The binder covers a patch of Suppressor of fused (SUFU) where a helix lies beside a loop, both bearing aromatic side chains and exposed backbone groups. Neighbouring loops and strands add acidic, basic and nonpolar residues. Every structure here is predicted, and every verdict on binding is computed from those structures rather than measured.

The target sequence: MDEFEQQWQDALEERFGEINEVAEVQAEDHLPTIKIFYFEDLPEEGTLTAVTCGLSNASHPDWKHGKPELIVSLDTSDKSWGFAAGYFASGFFNEKRFSYGDIFQVDDPISEESEMSAYLVFAPSFLNQDEATFELPDRTIHLTGMYPLFASEIDLYDKIGLKEFWHSEGFDMYNSKRAPISG

The starting 94-residue minibinder: MSREEAERYSEILEKFAEAMREEGYPRLARKIDNVREALAEGDREEIIEALEDAGDYIYENGLLRKSRMAFKLSRSIDLFLADYREDEDEFFNL

Predicted complex (target, then binder):
């Protein structure tokens, strides 16, 4: 484990408690390997939180206030959701901003428990800004949330925007088995 | 901020206030009502202060972890604050 990875792991454990599992994903051979740290029962019993390690090694000209790492929190024990976040971090390394409102999509369901195949990027799960910001020796990291979507919801999102979508009836940000929202 | 947007925000906040009362958070519901009153008055600084007061209450009382509706409201407050502060850099993760 390199110096950044150790610093990030230590900072996360200090703030969130013990990491329960570590996975790795590499989207393609020439792209970086991204680690995924899993926290069981965070923020509450039955919720699985996944945090990426390595996206903040990327560069993007539009990052002004620090660098992202991704966070996903869902009522599930299925690690596919965290793996998918790492997959997008690896696959779009140095390419995407991971800014609020960005959509990431794959062709197949992210998990066997749902038909959802996309993520909406938005403010971090259960955390306020201060809790989601980490000052490391060589970088500032902002935890950036990813929220599952159905492919059918992307057109709706494009039409009504983030504010209206976030307030849509039936949108449950923790529910990995929710039904799709219709406009 | 247009009057139509302020009315839409007030409608959204009314639903949150009712939900918070039903979940047993009447003080948060009152703070939401204070935001709605500030929106009706139209004073930008009063709106910002009322939104911040409600957001701070959620944080100080650990409600992000206790109530999923309070968490959803906290994100709504962030979105509304971004509109009234007119500072995209504070709506971070650029």
């Amino acid at each position: 484990m390199d110096e950044f990875e150790q610093q990030w792991q230590d900072a996360l454990e200090e703030r969130f408690g013990e990491i329960n599992e570590v996975a790795e994903v590499q989207a393609e051979d020439h792209l970086p390997t991204i680690k995924i740290f899993y926290f069981e029962d965070l923020p509450e019993e039955g919720t699985l939180t996944a945090v990426t390690c390595g996206l903040s090694n990327a560069s993007h000209p539009d990052w002004k206030h620090g660098k992202p790492e991704l966070i996903v929190s869902l009522d599930t024990s299925d690690k596919s959701w965290g793996f998918a976040a790492g997959y997008f971090a690896s696959g779009f390394f140095n390419e995407k901003r991971f800014s609020y409102g960005d959509i990431f999509q794959v062709d197949d369901p992210i998990s066997e428990e749902s038909e959802m195949s996309a993520y909406l990027v938005f403010a971090p799960s259960f955390l306020n800004q201060d809790e989601a910001t980490f000052e490391l020796p060589d970088r500032t990291i902002h935890l950036t949330g990813m929220y599952p979507l159905f492919a059918s919801e992307i057109d709706l999102y494009d039409k009504i925007g983030l504010k209206e979508f976030w307030h849509s009836e039936g949108f449950d940000m923790y529910n990995s088995k929710r039904a799709p929202i219709s406009g | 901020m247009s009057r139509e947007e302020a009315e839409r925000y007030s409608e959204i906040l009314e639903k949150f206030a009712e939900a918070m009362r039903e979940e047993g958070y009447p003080r948060l519901a009152r703070k939401i009502d204070n935001v709605r009153e500030a929106l009706a008055e139209g004073d930008r600084e009063e709106i910002i202060e009322a939104l911040e007061d409600a957001g701070d209450y959620i944080y100080e009382n650990g409600l992000l972890r206790k109530s999923r509706m309070a968490f959803k409201l906290s994100r709504s407050i962030d979105l509304f604050l971004a509109d009234y502060r007119e500072d995209e850099d504070e709506f971070f993760n650029l």

The binder's fourth helix runs along SUFU's F122–L127 stretch and L162–H167 helix, with further contacts from its first, third and fifth helices and its loops. Each mutant is built on the best design so far, the incumbent, and compared with it. Swaps always name binder residues.

Under L79→N, predicted binding to SUFU is severely impaired. This fourth-helix leucine rests against SUFU's F122, L162 and K163, whereas the asparagine mutant cannot be placed on the target with confidence. A short polar amide is probably a poor substitute on so greasy a surface. The starting design remains the incumbent.

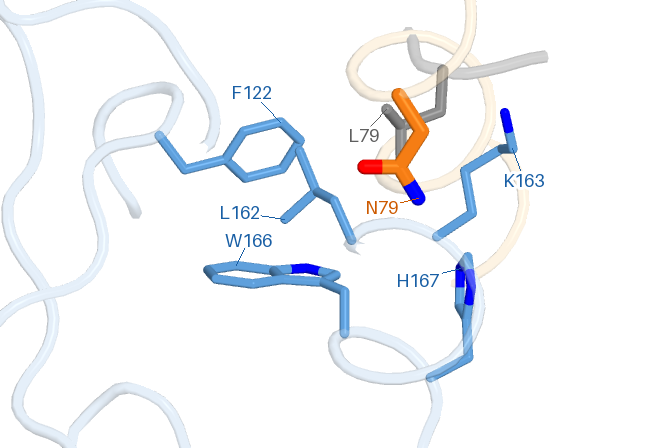
L79→N beside SUFU's F122, L162 and K163, with the old side chain gray, the new one orange and target residues blue. Dashes in these pictures mark polar contacts in a single prediction; the discussion ignores those that don't recur across predictions.

The expected effect of R75→K on affinity is beneficial. Lysine keeps this fourth-helix position against SUFU's F122, A123 and W166, although here it lacks arginine's hydrogen bonds to the backbone of P124 and L127. Elsewhere, binder E88 gains a salt bridge to target K163, and binder F92 gains a backbone hydrogen bond with target Y100 and contact with L162. The slimmer side chain may let the binder's far end settle more closely. K75 is carried forward.

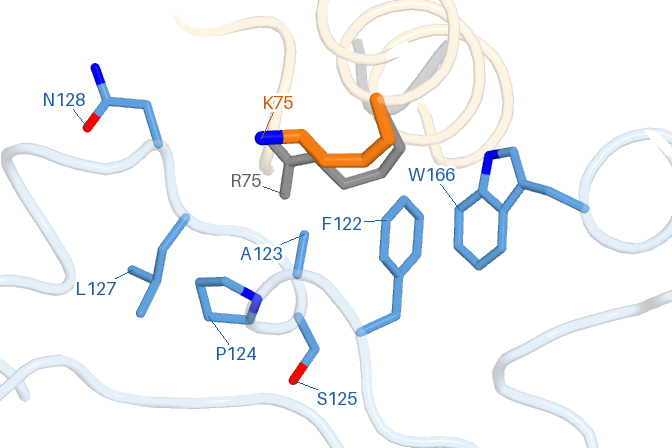
R75→K among SUFU's F122, A123, P124, L127 and W166.

Taken alone, the K72→M mutant may well bind less tightly than the incumbent, according to the prediction. Lysine reaches from the fourth helix to hydrogen-bond with the backbone of SUFU's W166 and F171. Methionine retains a main-chain bond to W166 and lies against W166, F171 and M173, but its side chain cannot donate hydrogen bonds. The extra nonpolar contact apparently fails to cover that loss, and K72 stays.

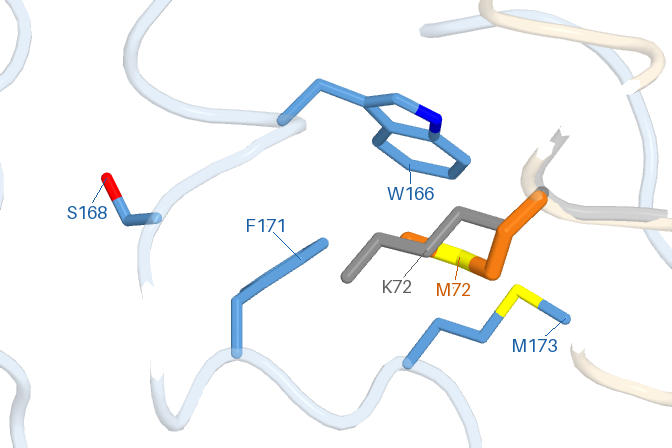
K72→M beside SUFU's W166, F171 and M173.

R68→Q + K72→I versus the incumbent: the mutant is modelled to bind far more weakly. R68, also on the fourth helix, forms salt bridges with SUFU's E44 and D75 and leans on Y174, while neutral glutamine only grazes D172 and Y174. Isoleucine at 72 meets target M173 but loses the bonds to W166 and F171. Binder L79 picks up target W166, yet the lost polar contacts likely matter more. The swaps' individual costs cannot be separated, and neither is kept.

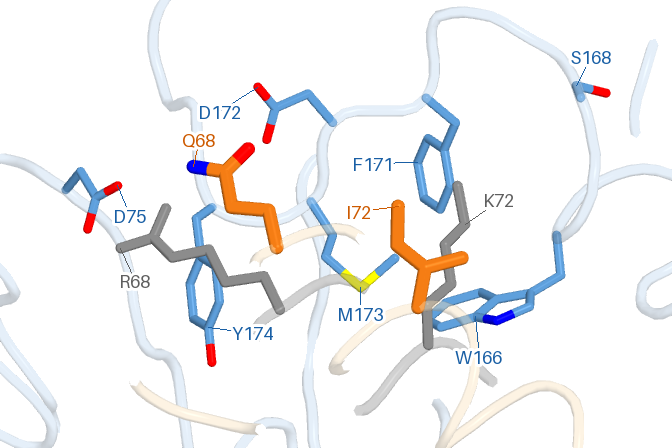
R68→Q + K72→I with SUFU's D75, W166, F171, M173 and Y174.

L79→Y + F91→M in the binder greatly weakens predicted binding. Tyrosine still touches SUFU's F122 and K163 and reaches L162, but methionine on the fifth helix loses phenylalanine's hold on target Y100 and F122. The contacts recently gained by binder E88 and F92 also vanish, though K72 adds a bond to the backbone of target S168. Crowding at 79, the missing ring at 91, or both could be responsible. The incumbent stands.

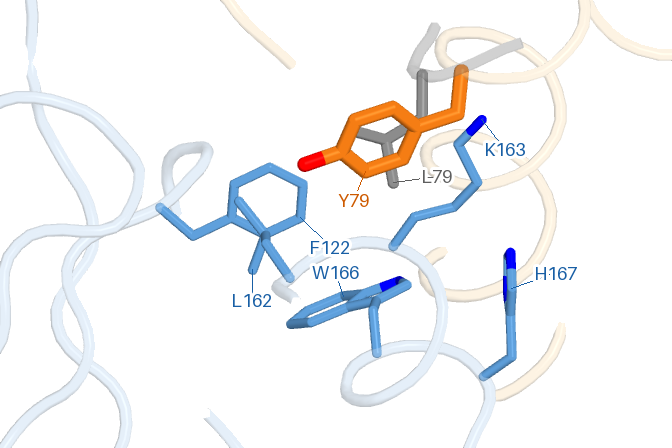
L79→Y beside SUFU's F122, L162, K163 and W166.

Under L94→F, computed binding is roughly preserved. The binder's terminal leucine only brushes SUFU's H65, G66 and H142. Phenylalanine settles against W63, K67, P68 and H142 and forms a backbone hydrogen bond with K64. The contacts do not explain why this fuller fit brings no clear gain, and the swap is not retained.

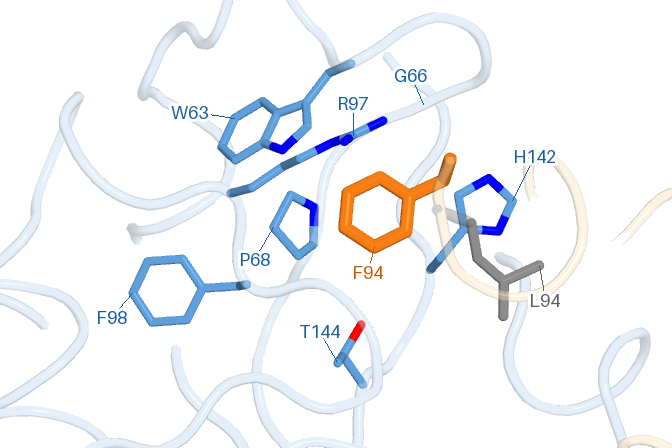
L94→F near SUFU's W63, G66, P68 and H142.

The predicted effect of R68→F on affinity is strongly detrimental. The ring lies against SUFU's D172 and Y174, and binder K72 gains contact with target M173, but the salt bridges to E44 and D75 are gone. Because this swap comes alone, it gives cleaner evidence than the glutamine mutant that this acidic corner favors a positive charge. R68 stays.

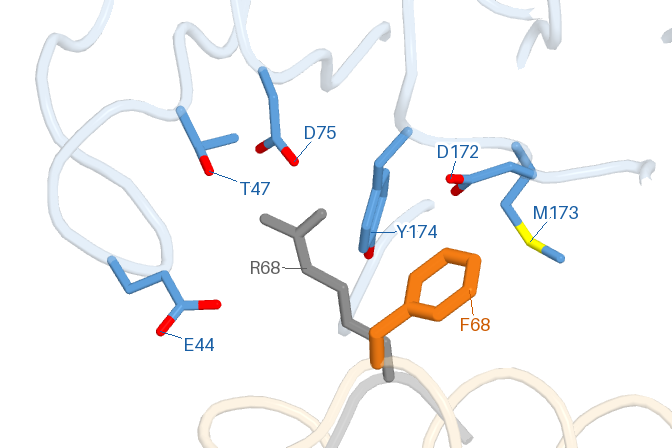
R68→F with SUFU's E44, D75, D172 and Y174.

By itself, the N93→E mutant is expected to bind about as tightly as the incumbent. Asparagine in the binder's tail hydrogen-bonds to SUFU's R97 and S99, whereas glutamate merely skims K64. The backbone bond between binder F92 and target Y100 also goes. These bonds may be worth little overall, perhaps because water can replace them. N93 remains.

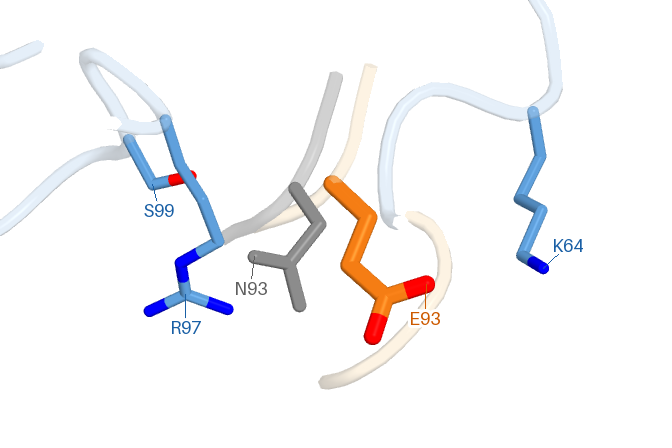
N93→E near SUFU's K64, R97 and S99.

Y59→S versus the incumbent: the two are predicted to bind about the same. The third-helix tyrosine covers SUFU's N128 and E131, while little serine scarcely reaches N128. Binder N93 also loses its bond to target S99. The ring seems to contribute little despite touching the target, and the incumbent is unchanged.

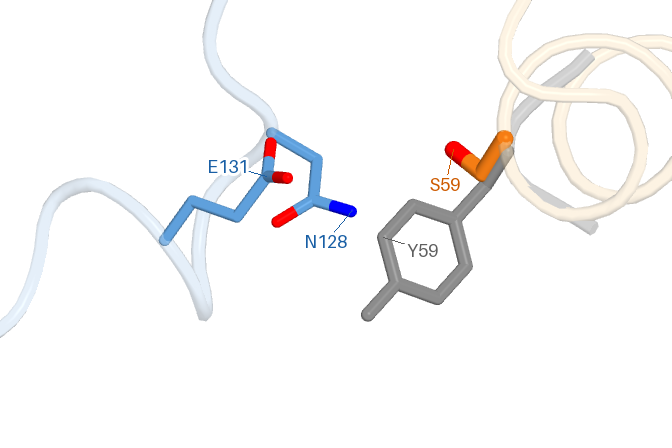
Y59→S beside SUFU's N128 and E131.

L79→E + F92→Y in the binder sharply weakens modelled binding. In the incumbent, L79 touches SUFU's F122 and K163, and fifth-helix F92 touches Y100 and L162. The mutant yields no reliable bound arrangement, so its contacts cannot be read. Given the asparagine result, a charge at the nonpolar site of L79 is the natural suspect, though this pair cannot establish that. Both swaps are dropped.

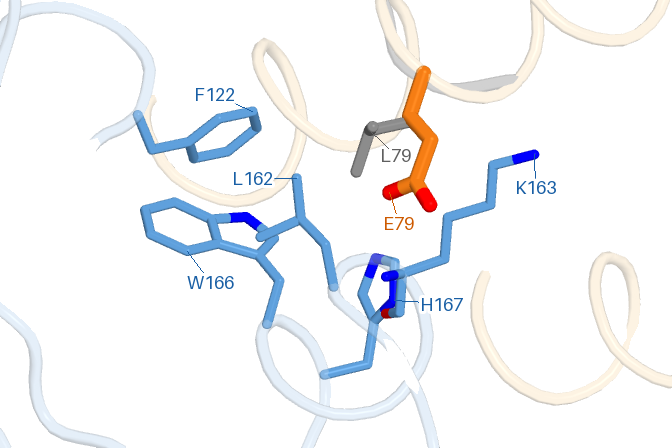
L79→E, overlaid on the earlier design's pose, with SUFU's F122, L162 and K163.

Under R8→N, predicted binding is impaired. Arginine on the first helix makes a salt bridge with SUFU's E164, which the shorter, uncharged asparagine hardly reaches. Losing that charge pair is the simplest explanation, and R8 stays.

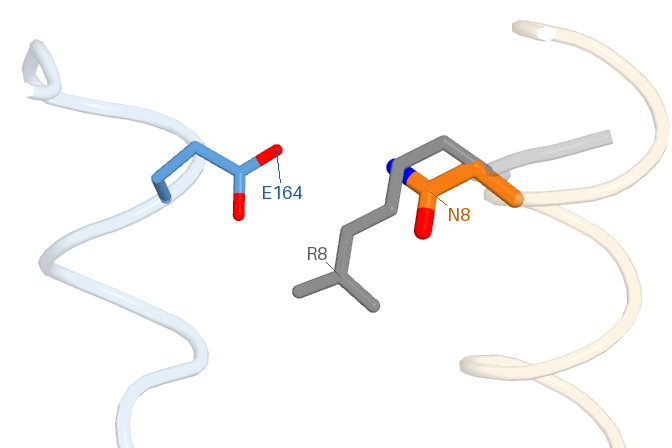
R8→N opposite SUFU's E164.

The expected effect of F92→Y + L94→I on affinity is beneficial. Tyrosine keeps phenylalanine's backbone bond to SUFU's Y100 and its contact with Y100 and L162. Isoleucine turns a glancing touch into packing against target G66, K67, P68 and H142, with a backbone bond to K64. Binder E88 loses its salt bridge to target K163. A better-seated tail may help, but phenylalanine at 94 made similar contacts without benefit, so neither swap earns sole credit. Both enter the incumbent.

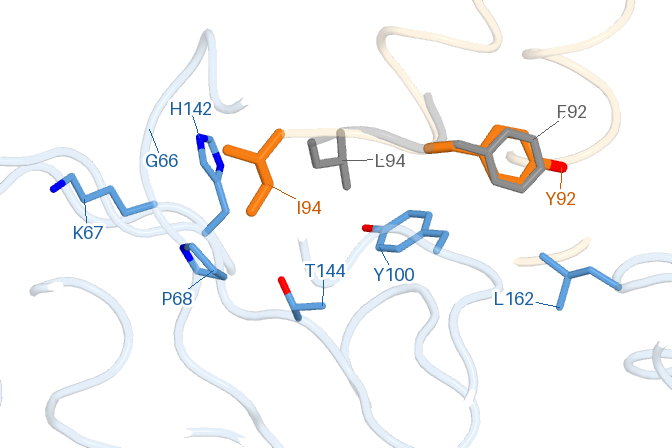
F92→Y + L94→I with SUFU's K67, P68, Y100, H142 and L162.

Taken together, Y9→F + R65→M give a mutant predicted to bind far less tightly than the incumbent. Without its hydroxyl, the first-helix ring no longer rests steadily on SUFU's K163. Methionine, in the loop before the fourth helix, keeps target P43 but lets go of F126. Binder F16 and F91 lose target H167 and F122 respectively, and K72 loses its main-chain bond to W166, although I94 gains one with H65. Such scattered changes suggest a shift of the whole binder, which either swap could cause. Neither is kept.

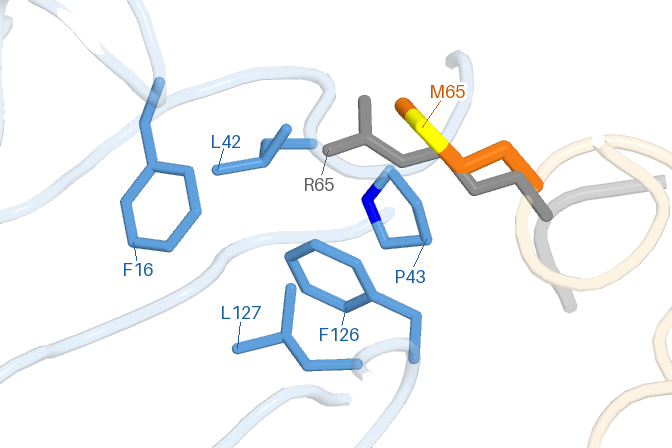
R65→M near SUFU's L42, P43 and F126.

F71→A versus the incumbent: the mutant is computed to bind more tightly. This fourth-helix phenylalanine touches SUFU's S125, F126, W166, M173 and Y174, while alanine only just reaches S125 and M173. The contacts alone do not account for the gain. Possibly the ring is too bulky for the space, and removing it lets the helix sit more comfortably. A71 is carried forward.

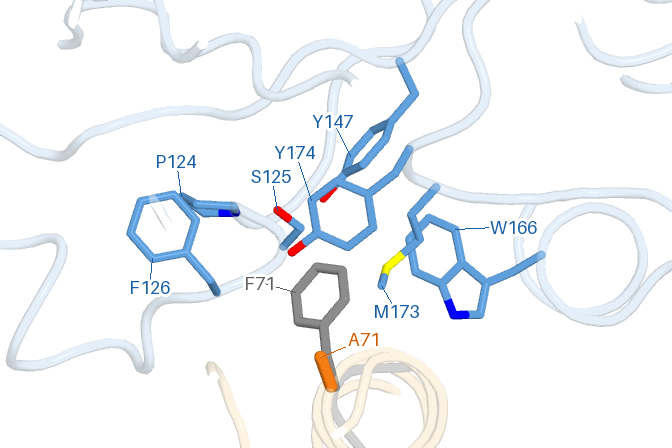
F71→A among SUFU's S125, F126, W166, M173 and Y174.

F16→W + K75→Y in the binder greatly weakens predicted binding. Tryptophan on the first helix makes only faint contact with SUFU's H167, where phenylalanine sits firmly. In the current incumbent, K75 does hydrogen-bond to the backbone of target P124 and L127, and tyrosine keeps those bonds and the surrounding packing. Binder Y9 moves from target K163 to H167, and K72 trades contact with M173 for a bond to the S168 backbone. Added bulk or lost charge may be at fault, but the contacts leave so large a drop unexplained. Both swaps are discarded.

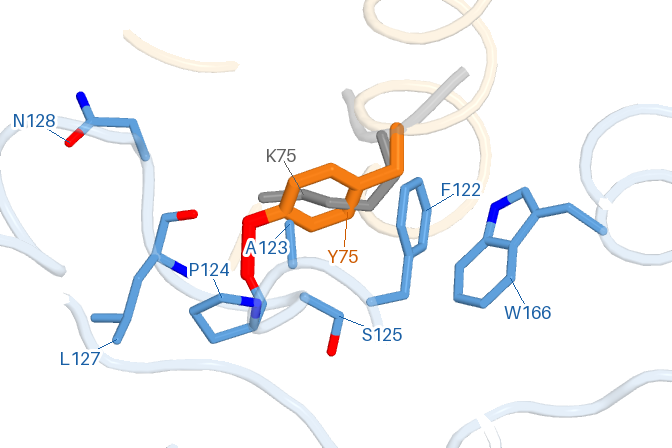
K75→Y among SUFU's F122, P124, S125, L127 and W166.

The best design of the series carries F71→A + R75→K + F92→Y + L94→I. Its modelled interface is confident, and its predicted binding is far better than that of the start.

Its sequence: MSREEAERYSEILEKFAEAMREEGYPRLARKIDNVREALAEGDREEIIEALEDAGDYIYENGLLRKSRMAAKLSKSIDLFLADYREDEDEFYNI

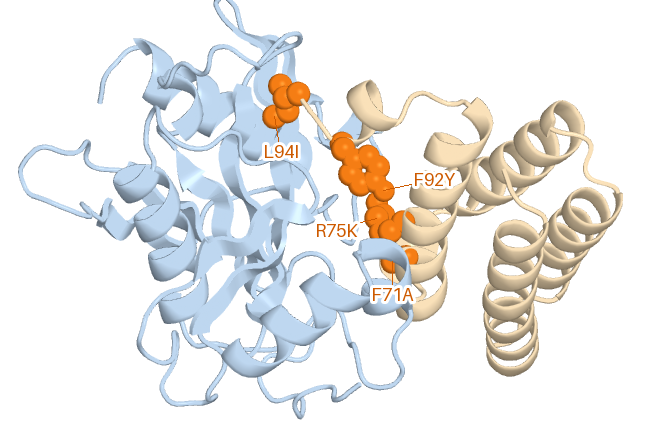
The final complex, with SUFU pale blue, the binder pale orange and side chains that differ from the start as orange spheres.

The predictions favor a binder anchored by its fourth helix. Position 68 suits an arginine facing SUFU's E44 and D75, position 72 a lysine that bonds to the backbone of W166 and F171, and position 79 a medium-sized nonpolar leucine against F122 and L162. On the same helix, lysine is preferred to arginine at 75, and small alanine to phenylalanine at 71.

Around that core, they favor binder R8 opposite target E164 and the combination of Y92 and I94 at the far end. Binder Y9, F16, R65 and F91 are prudent to keep, although the evidence comes only from paired swaps, while positions 59 and 93 tolerate the changes tried. They disfavor removing the positive side chains at 8, 68 or 72 and putting a polar residue at 79, and they suggest caution with large aromatic rings at 71, 75 and 79.